The starting design is a 94-residue helical minibinder that lies against the ribosome-associated translation inhibitor RaiA from Candidatus Liptonbacteria. All structures and effects described here are computed, and none has been confirmed by experiment.

Target sequence: MTIRIKATKLALSPALRTYTEEKLGGVEKLVRRWDVAGAVSMGVEIARTTRHHKKGQIYYAEANLKLPGTMLRAREEHWDMRTAVTKVRMKLKKEIEKYKQKTTGRA

Starting binder: DKELLRIAKKILKMASAKEGKSPGKKFANKLLKEIRKFKKALAKSDHKNKEKIIALYNAMHIEADAIKNHASLRKISVKLAVKKAKEAVKVLKQ

Predicted structure:
Amino acid sequence: MTIRIKATKLALSPALRTYTEEKLGGVEKLVRRWDVAGAVSMGVEIARTTRHHKKGQIYYAEANLKLPGTMLRAREEHWDMRTAVTKVRMKLKKEIEKYKQKTTGRA
Amino acid sequence: DKELLRIAKKILKMASAKEGKSPGKKFANKLLKEIRKFKKALAKSDHKNKEKIIALYNAMHIEADAIKNHASLRKISVKLAVKKAKEAVKVLKQ
């Protein structure tokens, strides 16, 4: 599975890239059966927004997971960039489960 | 503000002692503890450069977490943490 990460208004250090790749790339095993000839791919945006929380800047993460016949999208905001990524992973896993049920007729 | 500078200097000293090395999880956990302590103290502060200091410490936190979790990233993440810690001390003194 190919993952492309775009960072908006924040530096994409090796540590941040690796964290994001691991947290969101970890869903690969859940969709491996559909990854024929590169049919499964993920686009990720991680960004700092202009909005503020009393604990600091608001960040968001958005993942677009391309699967046969559809694209699953998850987006989350948080004042902690890592938490935003983790929340996106949780939402994306739920969307993958729905896709599996529709495609295979089983959970 | 004196407490902020004290913690920031401790963090810089801890990270600088490991520059050029690949310290393990125990060091990373100690560094993360001090980073969280600083962030808590900063939340109560009205420092004129608070937003910039928050951003520096958020970046440093990501690097400290990488030291904990990824042996291949330890050396570069220590270097980047030192860089952010130096800048934060400089900003705190403005």
């Amino acid at each position: 599975m190919t993952i492309r990460i775009k960072a908006t208004k924040l530096a994409l250090s090796p540590a941040l890239r690796t964290y994001t790749e691991e947290k969101l790339g970890g869903v690969e095993k859940l969709v491996r059966r559909w990854d024929v000839a590169g049919a499964v791919s993920m686009g990720v945006e991680i960004a700092r927004t202009t909005r503020h929380h009393k604990k600091g800047q608001i960040y968001y993460a958005e993942a677009n997971l391309k699967l046969p016949g559809t694209m699953l999208r998850a987006r989350e905001e948080h004042w902690d960039m890592r938490t935003a990524v983790t929340k996106v992973r949780m939402k994306l896993k739920k969307e993958i489960e729905k896709y599996k049920q529709k495609t295979t007729g089983r959970a | 503000d004196k407490e902020l500078l004290r913690i920031a200097k401790k963090i810089l000293k801890m990270a600088s002692a490991k520059e050029g090395k690949s310290p393990g999880k125990k060091f990373a956990n100690k560094l993360l503890k001090e980073i969280r302590k600083f962030k808590k103290a900063l939340a109560k502060s009205d420092h004129k450069n608070k937003e910039k200091i928050i951003a520096l410490y958020n970046a440093m936190h990501i690097e400290a977490d990488a030291i904990k979790n990824h042996a291949s990233l330890r050396k570069i993440s220590v270097k980047l943490a030192v860089k952010k810690a130096k800048e934060a001390v400089k900003v705190l003194k403005q």

The binder's third helix makes most of the contacts. Near its beginning, Glu51 and Ile54 meet the target loop around His52. Further along, binder His61 and Asp65 engage target Arg82, while binder Ile62, Glu63 and Ala66 cover the target's Ser13, Ala15 and Leu16, where a loop turns into a helix. Binder His70, in the next loop, and Leu73, on the fourth helix, rest against that same target helix.

## Mutant 1: positions 24 and 63

In p.Gly24Ser + p.Glu63Gln, the binder exchanges a loop glycine with no lasting target contact and a glutamate that hydrogen-bonds to target Ser13. Predicted affinity decreases sharply, and the binder can no longer be placed reliably. Glutamine can still form hydrogen bonds, so the charge may matter, but replacing a flexible glycine could also disturb the fold.

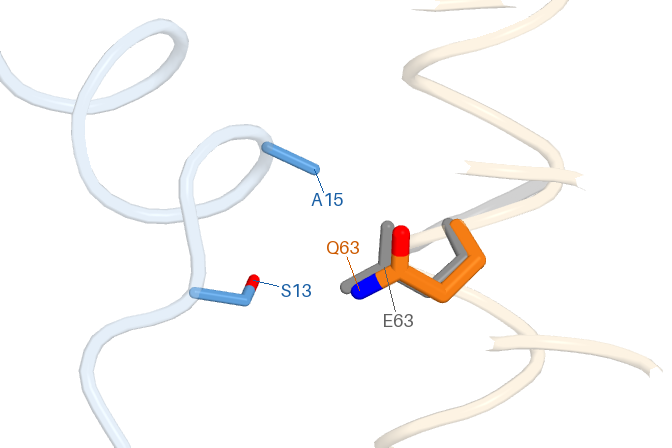
Binder p.Glu63Gln is overlaid on the starting pose near target Ser13 and Ala15, with the old side chain gray, the new one orange and target residues blue. Dashes in these pictures mark polar contacts in a single prediction; some don't hold up in repeat predictions, and the text doesn't count them.

## Mutant 2: position 62

The mutation p.Ile62Leu reshapes a side chain that sits against target Ala15, Leu16 and Arg82. It is predicted to be tolerated, with no clear gain, so the starting design remains the running best. Leucine keeps those partners and also reaches target Tyr19, suggesting that this patch accepts either branching pattern in a hydrophobic residue of this size.

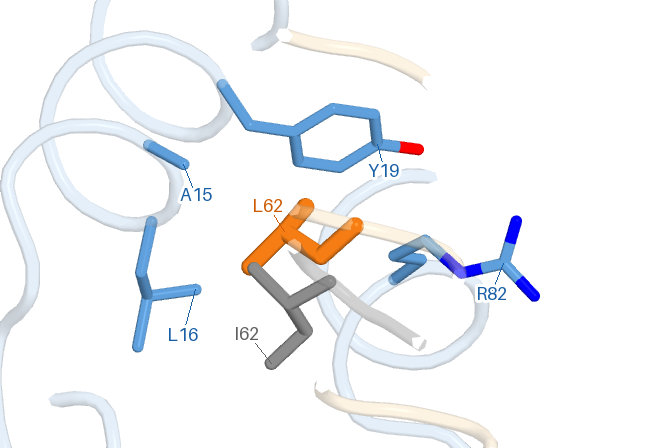
Binder p.Ile62Leu is shown among target Ala15, Leu16, Tyr19 and Arg82.

## Mutant 3: positions 55, 61 and 63

Next is p.Ala55Glu + p.His61Glu + p.Glu63Tyr. Binder Ala55 has no regular partner, His61 leans on and hydrogen-bonds to target Arg82, and binder Glu63 bonds to target Ser13. The mutant ranks far worse, and its binding mode is uncertain. A glutamate beside arginine looks attractive on paper, but any benefit may be outweighed by disturbing the existing hydrogen bonds.

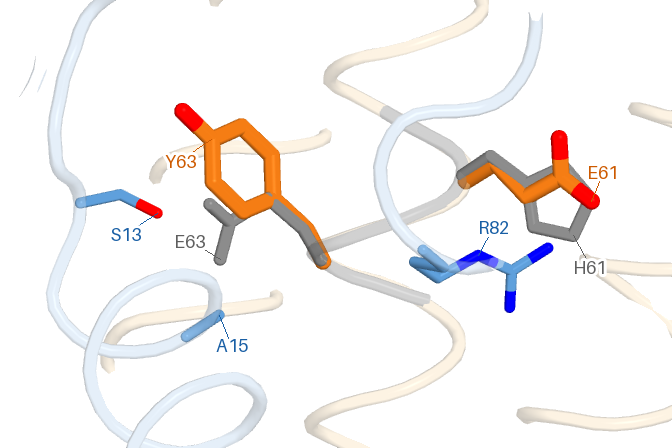
Binder p.Glu63Tyr and p.His61Glu are laid onto the starting pose beside target Ser13, Ala15 and Arg82.

## Mutant 4: positions 51 and 62

With p.Glu51Ser + p.Ile62Tyr, the changes fall on the glutamate bonded to target His52 and the isoleucine against target Ala15, Leu16 and Arg82. Computed binding goes down steeply, leaving no dependable arrangement to inspect. Since leucine fits at 62, tyrosine may be too bulky or polar, although the shortened residue at 51 could contribute.

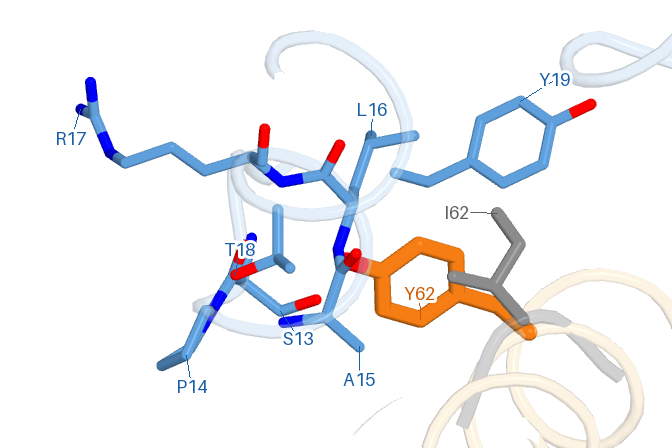
Binder p.Ile62Tyr is superimposed on the starting pose along target Ser13 to Tyr19.

## Mutant 5: positions 51 and 66

The pair p.Glu51Asp + p.Ala66Gln shortens the partner of target His52 and enlarges the alanine touching target Ala15. This is a much poorer predicted binder, with no well-defined placement. Alanine lets helices approach closely, so glutamine could wedge them apart, while aspartate might fall short of the histidine.

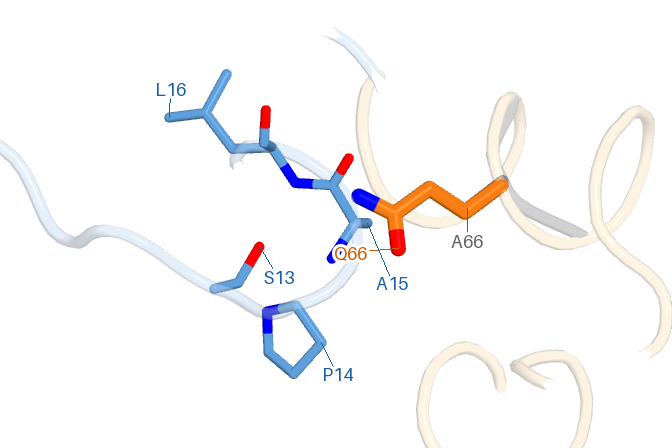
Binder p.Ala66Gln is drawn on the starting pose with target Ser13, Pro14, Ala15 and Leu16.

## Mutant 6: position 65

On its own, p.Asp65Trp replaces the aspartate that forms a salt bridge with target Arg82. Predicted affinity decreases, though less severely than in the preceding losses. The docking becomes uncertain, plausibly because a large neutral ring cannot supply the same charge pairing.

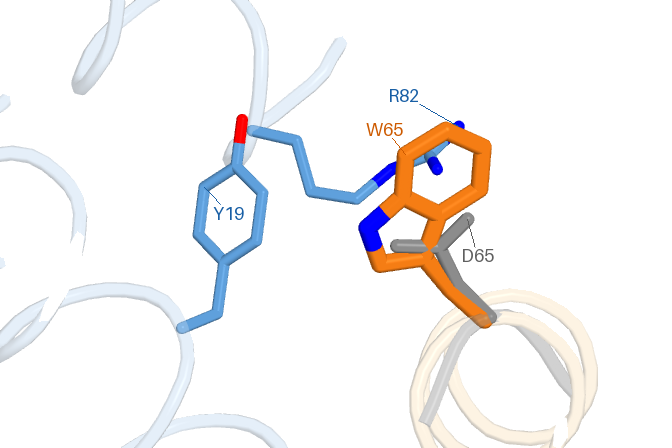
Binder p.Asp65Trp is overlaid on the starting pose near target Tyr19 and Arg82.

## Mutant 7: positions 54, 55 and 73

Here the mutations are p.Ile54Thr + p.Ala55Lys + p.Leu73Phe. The isoleucine touches target Gly56, the alanine has no consistent contact, and the leucine rests on target Pro14 and Thr18. The combination is predicted to be very damaging and yields no trustworthy complex. Nonpolar contacts at both ends of the interface change together, so the blame cannot be assigned.

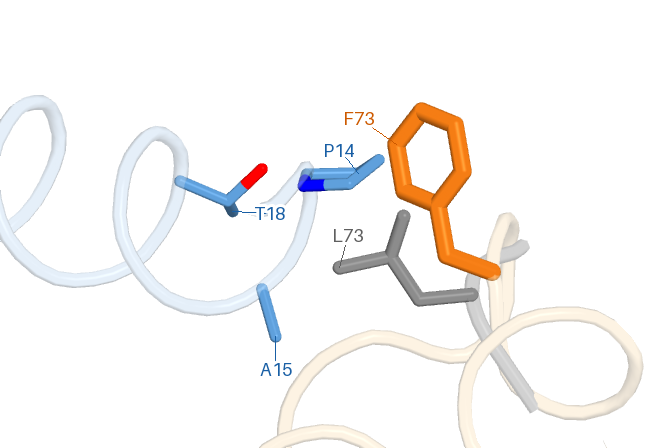
Binder p.Leu73Phe is laid onto the starting pose by target Pro14, Ala15 and Thr18.

## Mutant 8: position 73

The single mutation p.Leu73Met changes that same leucine over target Pro14 and Thr18. It ranks far worse, and the binder's position is unresolved. Methionine is also hydrophobic and similar in size, so the likely requirement is leucine's compact, branched shape.

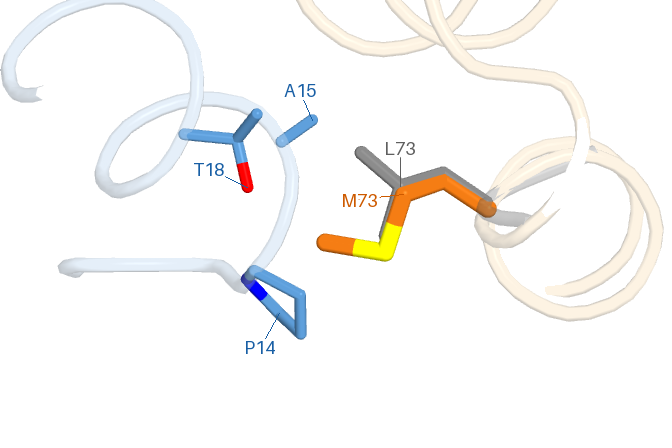
Binder p.Leu73Met appears on the starting pose with target Pro14, Ala15 and Thr18.

## Mutant 9: positions 55 and 63

In p.Ala55Arg + p.Glu63Leu, an alanine without a regular partner becomes positive, and the glutamate bonded to target Ser13 becomes nonpolar. Computed binding goes down heavily, with no reliable geometry. Leucine's side chain cannot hydrogen-bond to serine, which is one possible cause, but the added arginine is another.

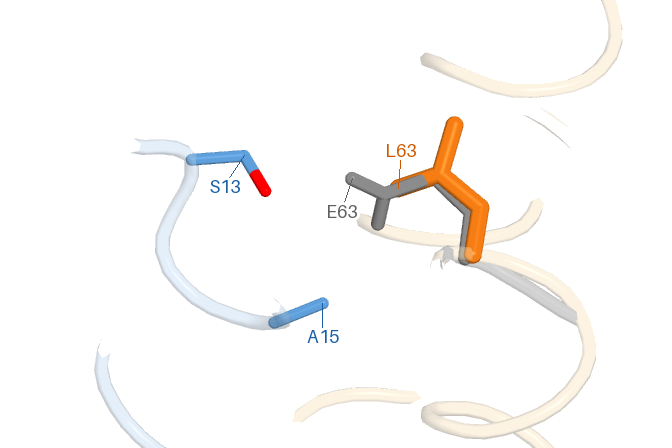
Binder p.Glu63Leu is superimposed on the starting pose near target Ser13 and Ala15.

## Mutant 10: positions 63 and 73

The mutations p.Glu63Asp + p.Leu73Lys shorten the partner of target Ser13 and put a charge where leucine meets target Pro14 and Thr18. The result is a far poorer predicted binder that finds no definite seat. Aspartate may lack the necessary reach, or lysine may suit the nonpolar contact badly, and this pair cannot separate the two.

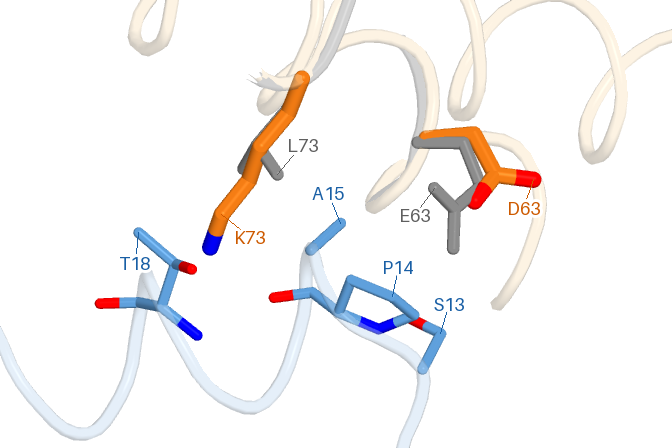
Binder p.Leu73Lys and p.Glu63Asp are overlaid on the starting pose with target Ser13, Pro14, Ala15 and Thr18.

## Mutant 11: position 63

With p.Glu63Phe, only the glutamate that hydrogen-bonds to target Ser13 changes. Predicted affinity decreases greatly, and the complex is poorly defined. This position alone can therefore cause a large loss. A carboxylate probably suits both the serine hydroxyl and the partial positive charge at the start of the adjoining target helix.

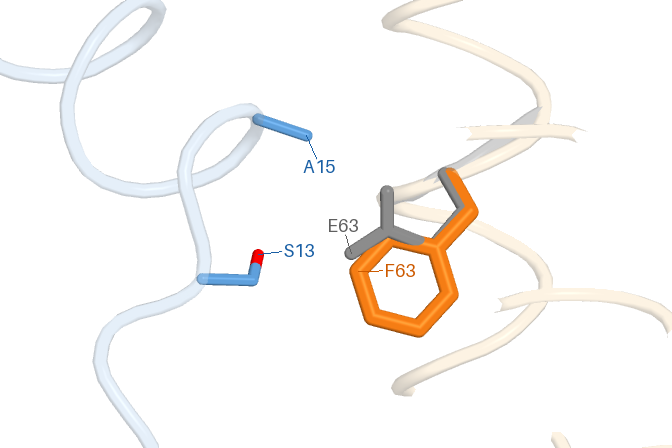
Binder p.Glu63Phe is drawn on the starting pose beside target Ser13 and Ala15.

## Mutant 12: position 73

The mutation p.Leu73Tyr puts an aromatic ring in place of the leucine on target Pro14 and Thr18. It is predicted to be strongly damaging, with no convincing bound arrangement. Taken with methionine, this points to a site that is selective about shape.

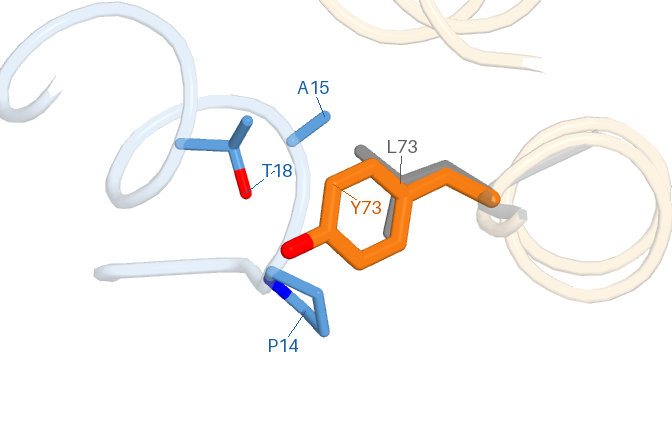
Binder p.Leu73Tyr is laid onto the starting pose near target Pro14, Ala15 and Thr18.

## Mutant 13: position 76

On the binder's fourth helix, p.Ile76Glu replaces a residue with no persistent target contact. The mutant ranks better and becomes the running best. Glu76 has no regular target partner either, but elsewhere binder Lys39 gains a salt bridge with target Asp80, and binder Asn58 meets target Tyr59 and hydrogen-bonds to the backbone of target Trp79. The binder may settle differently, though local contacts do not explain why.

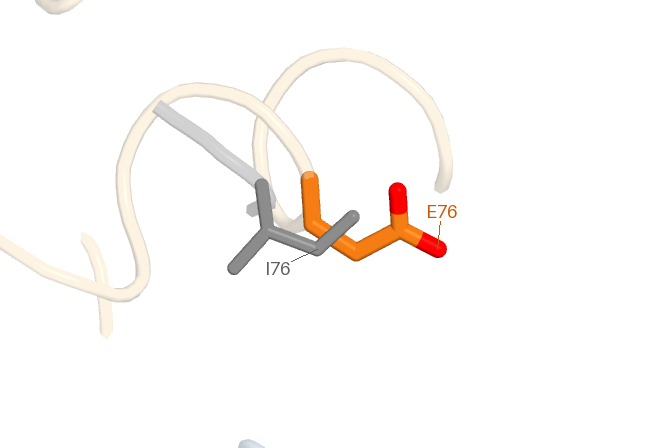
Binder p.Ile76Glu is shown with no target residue close enough to draw.

## Mutant 14: positions 51, 73 and 80

The Glu76 design now receives p.Glu51Leu + p.Leu73Arg + p.Leu80Tyr. In this background, binder Glu51 lies against target His53 and Ile58, binder Leu73 touches target Thr18, and binder Leu80 grazes target Ser13. Computed binding goes down sharply, and the placement is unreliable. Given the earlier sensitivity of position 73, arginine is a reasonable suspect, but it is not tested alone.

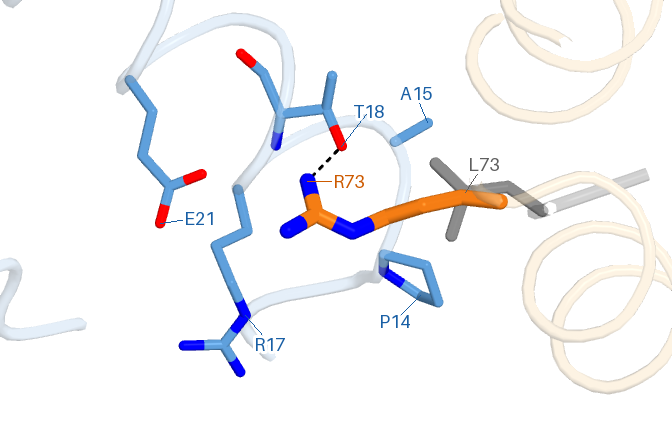
Binder p.Leu73Arg is shown with target Pro14, Ala15, Arg17, Thr18 and Glu21.

## Mutant 15: positions 51 and 61

The pair p.Glu51Leu + p.His61Arg alters the glutamate beside target His53 and Ile58 and the histidine bonded to target Arg82. Predicted affinity increases, and both mutations join Glu76 in the running best.

Binder Leu51 sits against target Gly56 and Ile58, while binder Lys39, Ile54 and Tyr57 gain contact with target Trp79. Binder Arg61 still touches target Arg82, but without the hydrogen bond and with like charges close together. Better burial of the tryptophan may outweigh that repulsion, although neither mutation can be credited separately.

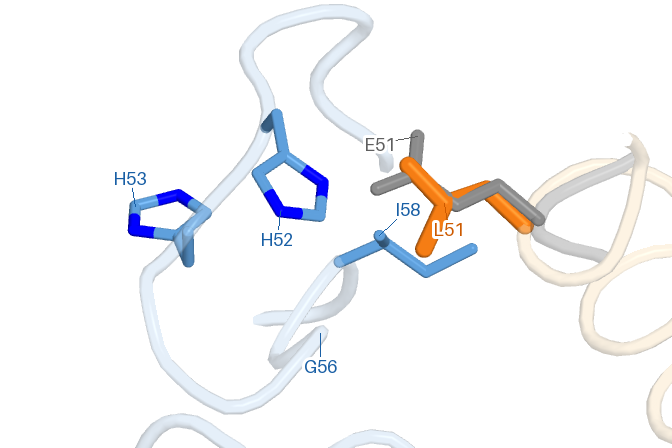
Binder p.Glu51Leu is shown among target His52, His53, Gly56 and Ile58.

## Mutant 16: positions 54 and 70

In p.Ile54His + p.His70Asn, the outgoing isoleucine contacts target Ile58 and Trp79, and the outgoing histidine touches target Thr18 and hydrogen-bonds to target Glu22. This mutant ranks far worse and has no settled binding mode. A polar ring may fit poorly between hydrophobic neighbours, and asparagine may be too short to keep the bond.

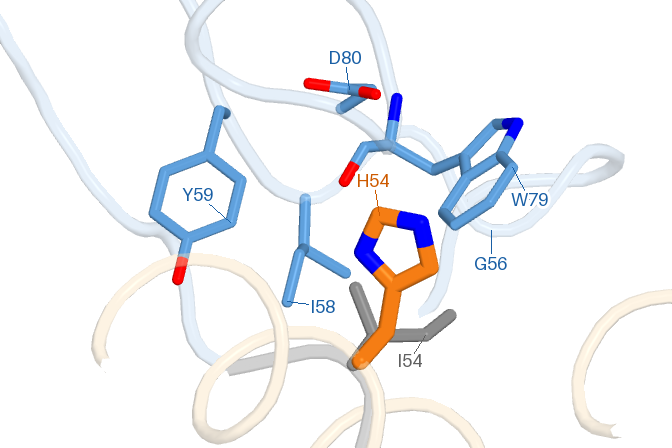
Binder p.Ile54His is overlaid on the earlier pose with target Gly56, Ile58, Tyr59, Trp79 and Asp80.

## Mutant 17: positions 51, 55 and 56

The set p.Leu51Glu + p.Ala55Asp + p.Leu56Ala restores glutamate where leucine meets target Gly56 and Ile58. Binder Ala55 only brushes target Arg48, Ile58 and Tyr59, and binder Leu56 has no sustained contact. The combination is predicted to be advantageous and becomes the running best.

Binder Asp55 forms a salt bridge with target Arg48 and a hydrogen bond to target Tyr59. Binder Glu51 regains its bond to target His52 while touching target Ile58, and binder Ala56 stays out of the interface. The new polar pairings are a likely explanation, though the share of each mutation is unknown.

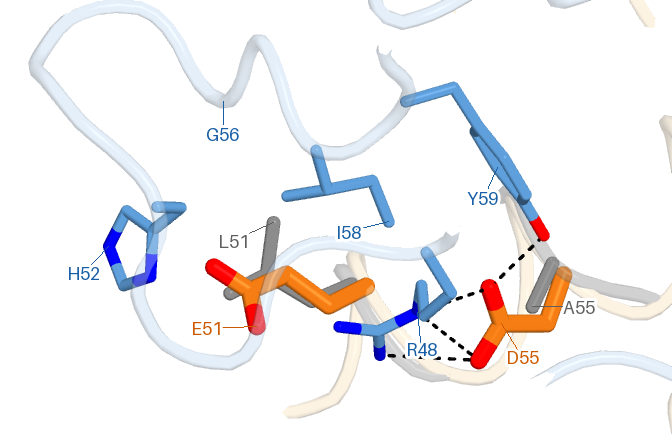
Binder p.Leu51Glu and p.Ala55Asp are shown with target Arg48, His52, Gly56, Ile58 and Tyr59.

## Mutant 18: positions 17, 70 and 87

Of the residues changed by p.Ala17Lys + p.His70Gln + p.Glu87Lys, only the histidine consistently meets the target, at Thr18 and Glu22. Predicted affinity is essentially unchanged, and the mutations are not carried forward. Binder Gln70 keeps both the Thr18 contact and the Glu22 hydrogen bond, so it appears able to stand in for histidine. Binder Leu73 loses its contact with target Thr18 at no evident net cost.

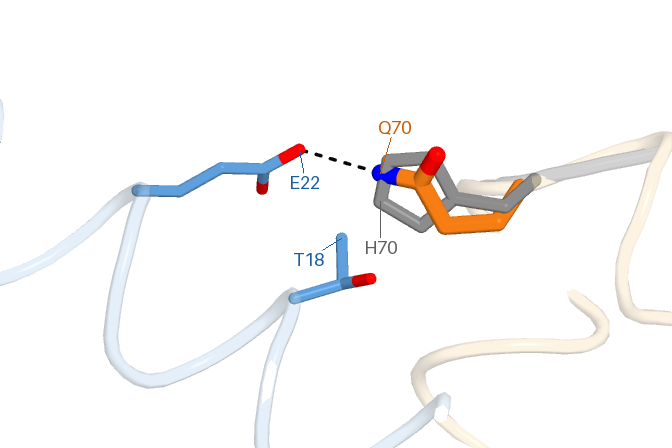
Binder p.His70Gln is shown beside target Thr18 and Glu22.

## Mutant 19: positions 54 and 73

With p.Ile54Met + p.Leu73Ala, the isoleucine against target Ile58 and Trp79 becomes more flexible, and the leucine over target Pro14 and Thr18 shrinks. This is a much poorer predicted binder, so the running best stands. Binder Met54 keeps the same partners, but Ala73 no longer holds contact with the target, and binder Glu51 loses its bond to target His52. Removing the leucine is the likelier cause, although methionine could play a part.

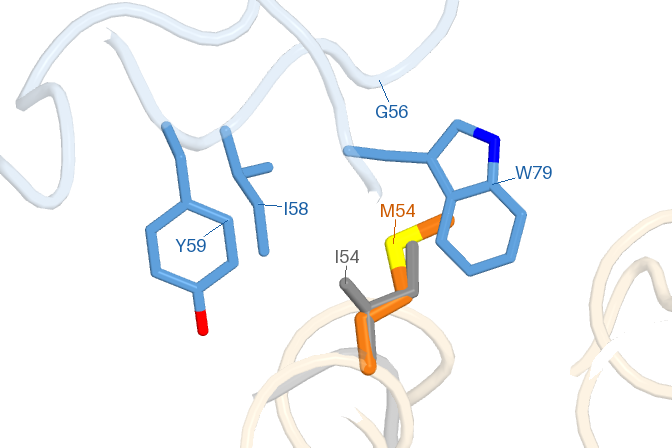
Binder p.Ile54Met is shown with target Gly56, Ile58, Tyr59 and Trp79.

## The overall best and what the target favors

Mutant 17 is the overall best, and it ranks far better than the starting design. It carries p.Ala55Asp + p.Leu56Ala + p.His61Arg + p.Ile76Glu, and its interface is predicted with confidence.

Final binder: DKELLRIAKKILKMASAKEGKSPGKKFANKLLKEIRKFKKALAKSDHKNKEKIIDAYNAMRIEADAIKNHASLRKESVKLAVKKAKEAVKVLKQ

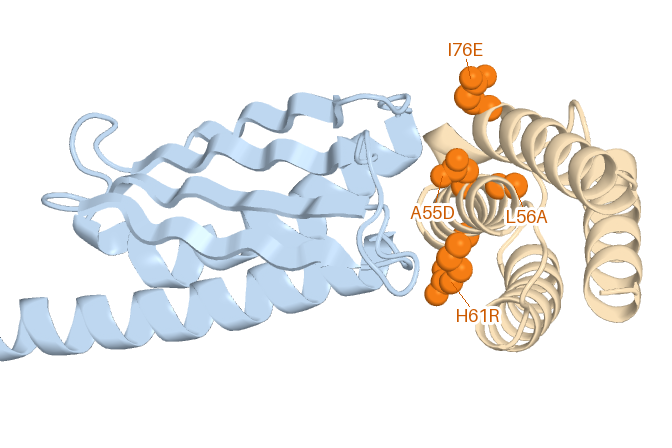
The whole final complex is shown with the target pale blue, the binder pale orange and the side chains that differ from the start as orange spheres.

Along the target stretch from Ser13 to Glu22, the predictions favor keeping the original fit. That means a medium-sized aliphatic residue, isoleucine or leucine, at binder position 62, glutamate at 63 and leucine at 73. A small residue at 66 also seems preferable, and either histidine or glutamine at 70 can bond to target Glu22.

At the other end, the predictions favor acidic binder residues at 51 and 55, facing target His52, Arg48 and Tyr59, and a hydrophobic one at 54. Target Trp79 is covered by binder Lys39, Leu42, Ala43, Ile54 and Tyr57. The lysine and tyrosine also pair with target Asp80, and binder Asn58 bonds to the nearby target backbone. Binder Arg61 is accommodated despite the charge of target Arg82, and binder Glu76 helps without a direct contact.

The clearest things to avoid are methionine or tyrosine at binder position 73 and phenylalanine at 63, each predicted to be very damaging alone. Every other replacement tried at those positions also ranks far worse, though always in combination. Tryptophan at 65 is unfavorable in the starting design, and extra bulk at 62 or 66 and polar residues at 54 are suspect on the weaker evidence of combined mutations.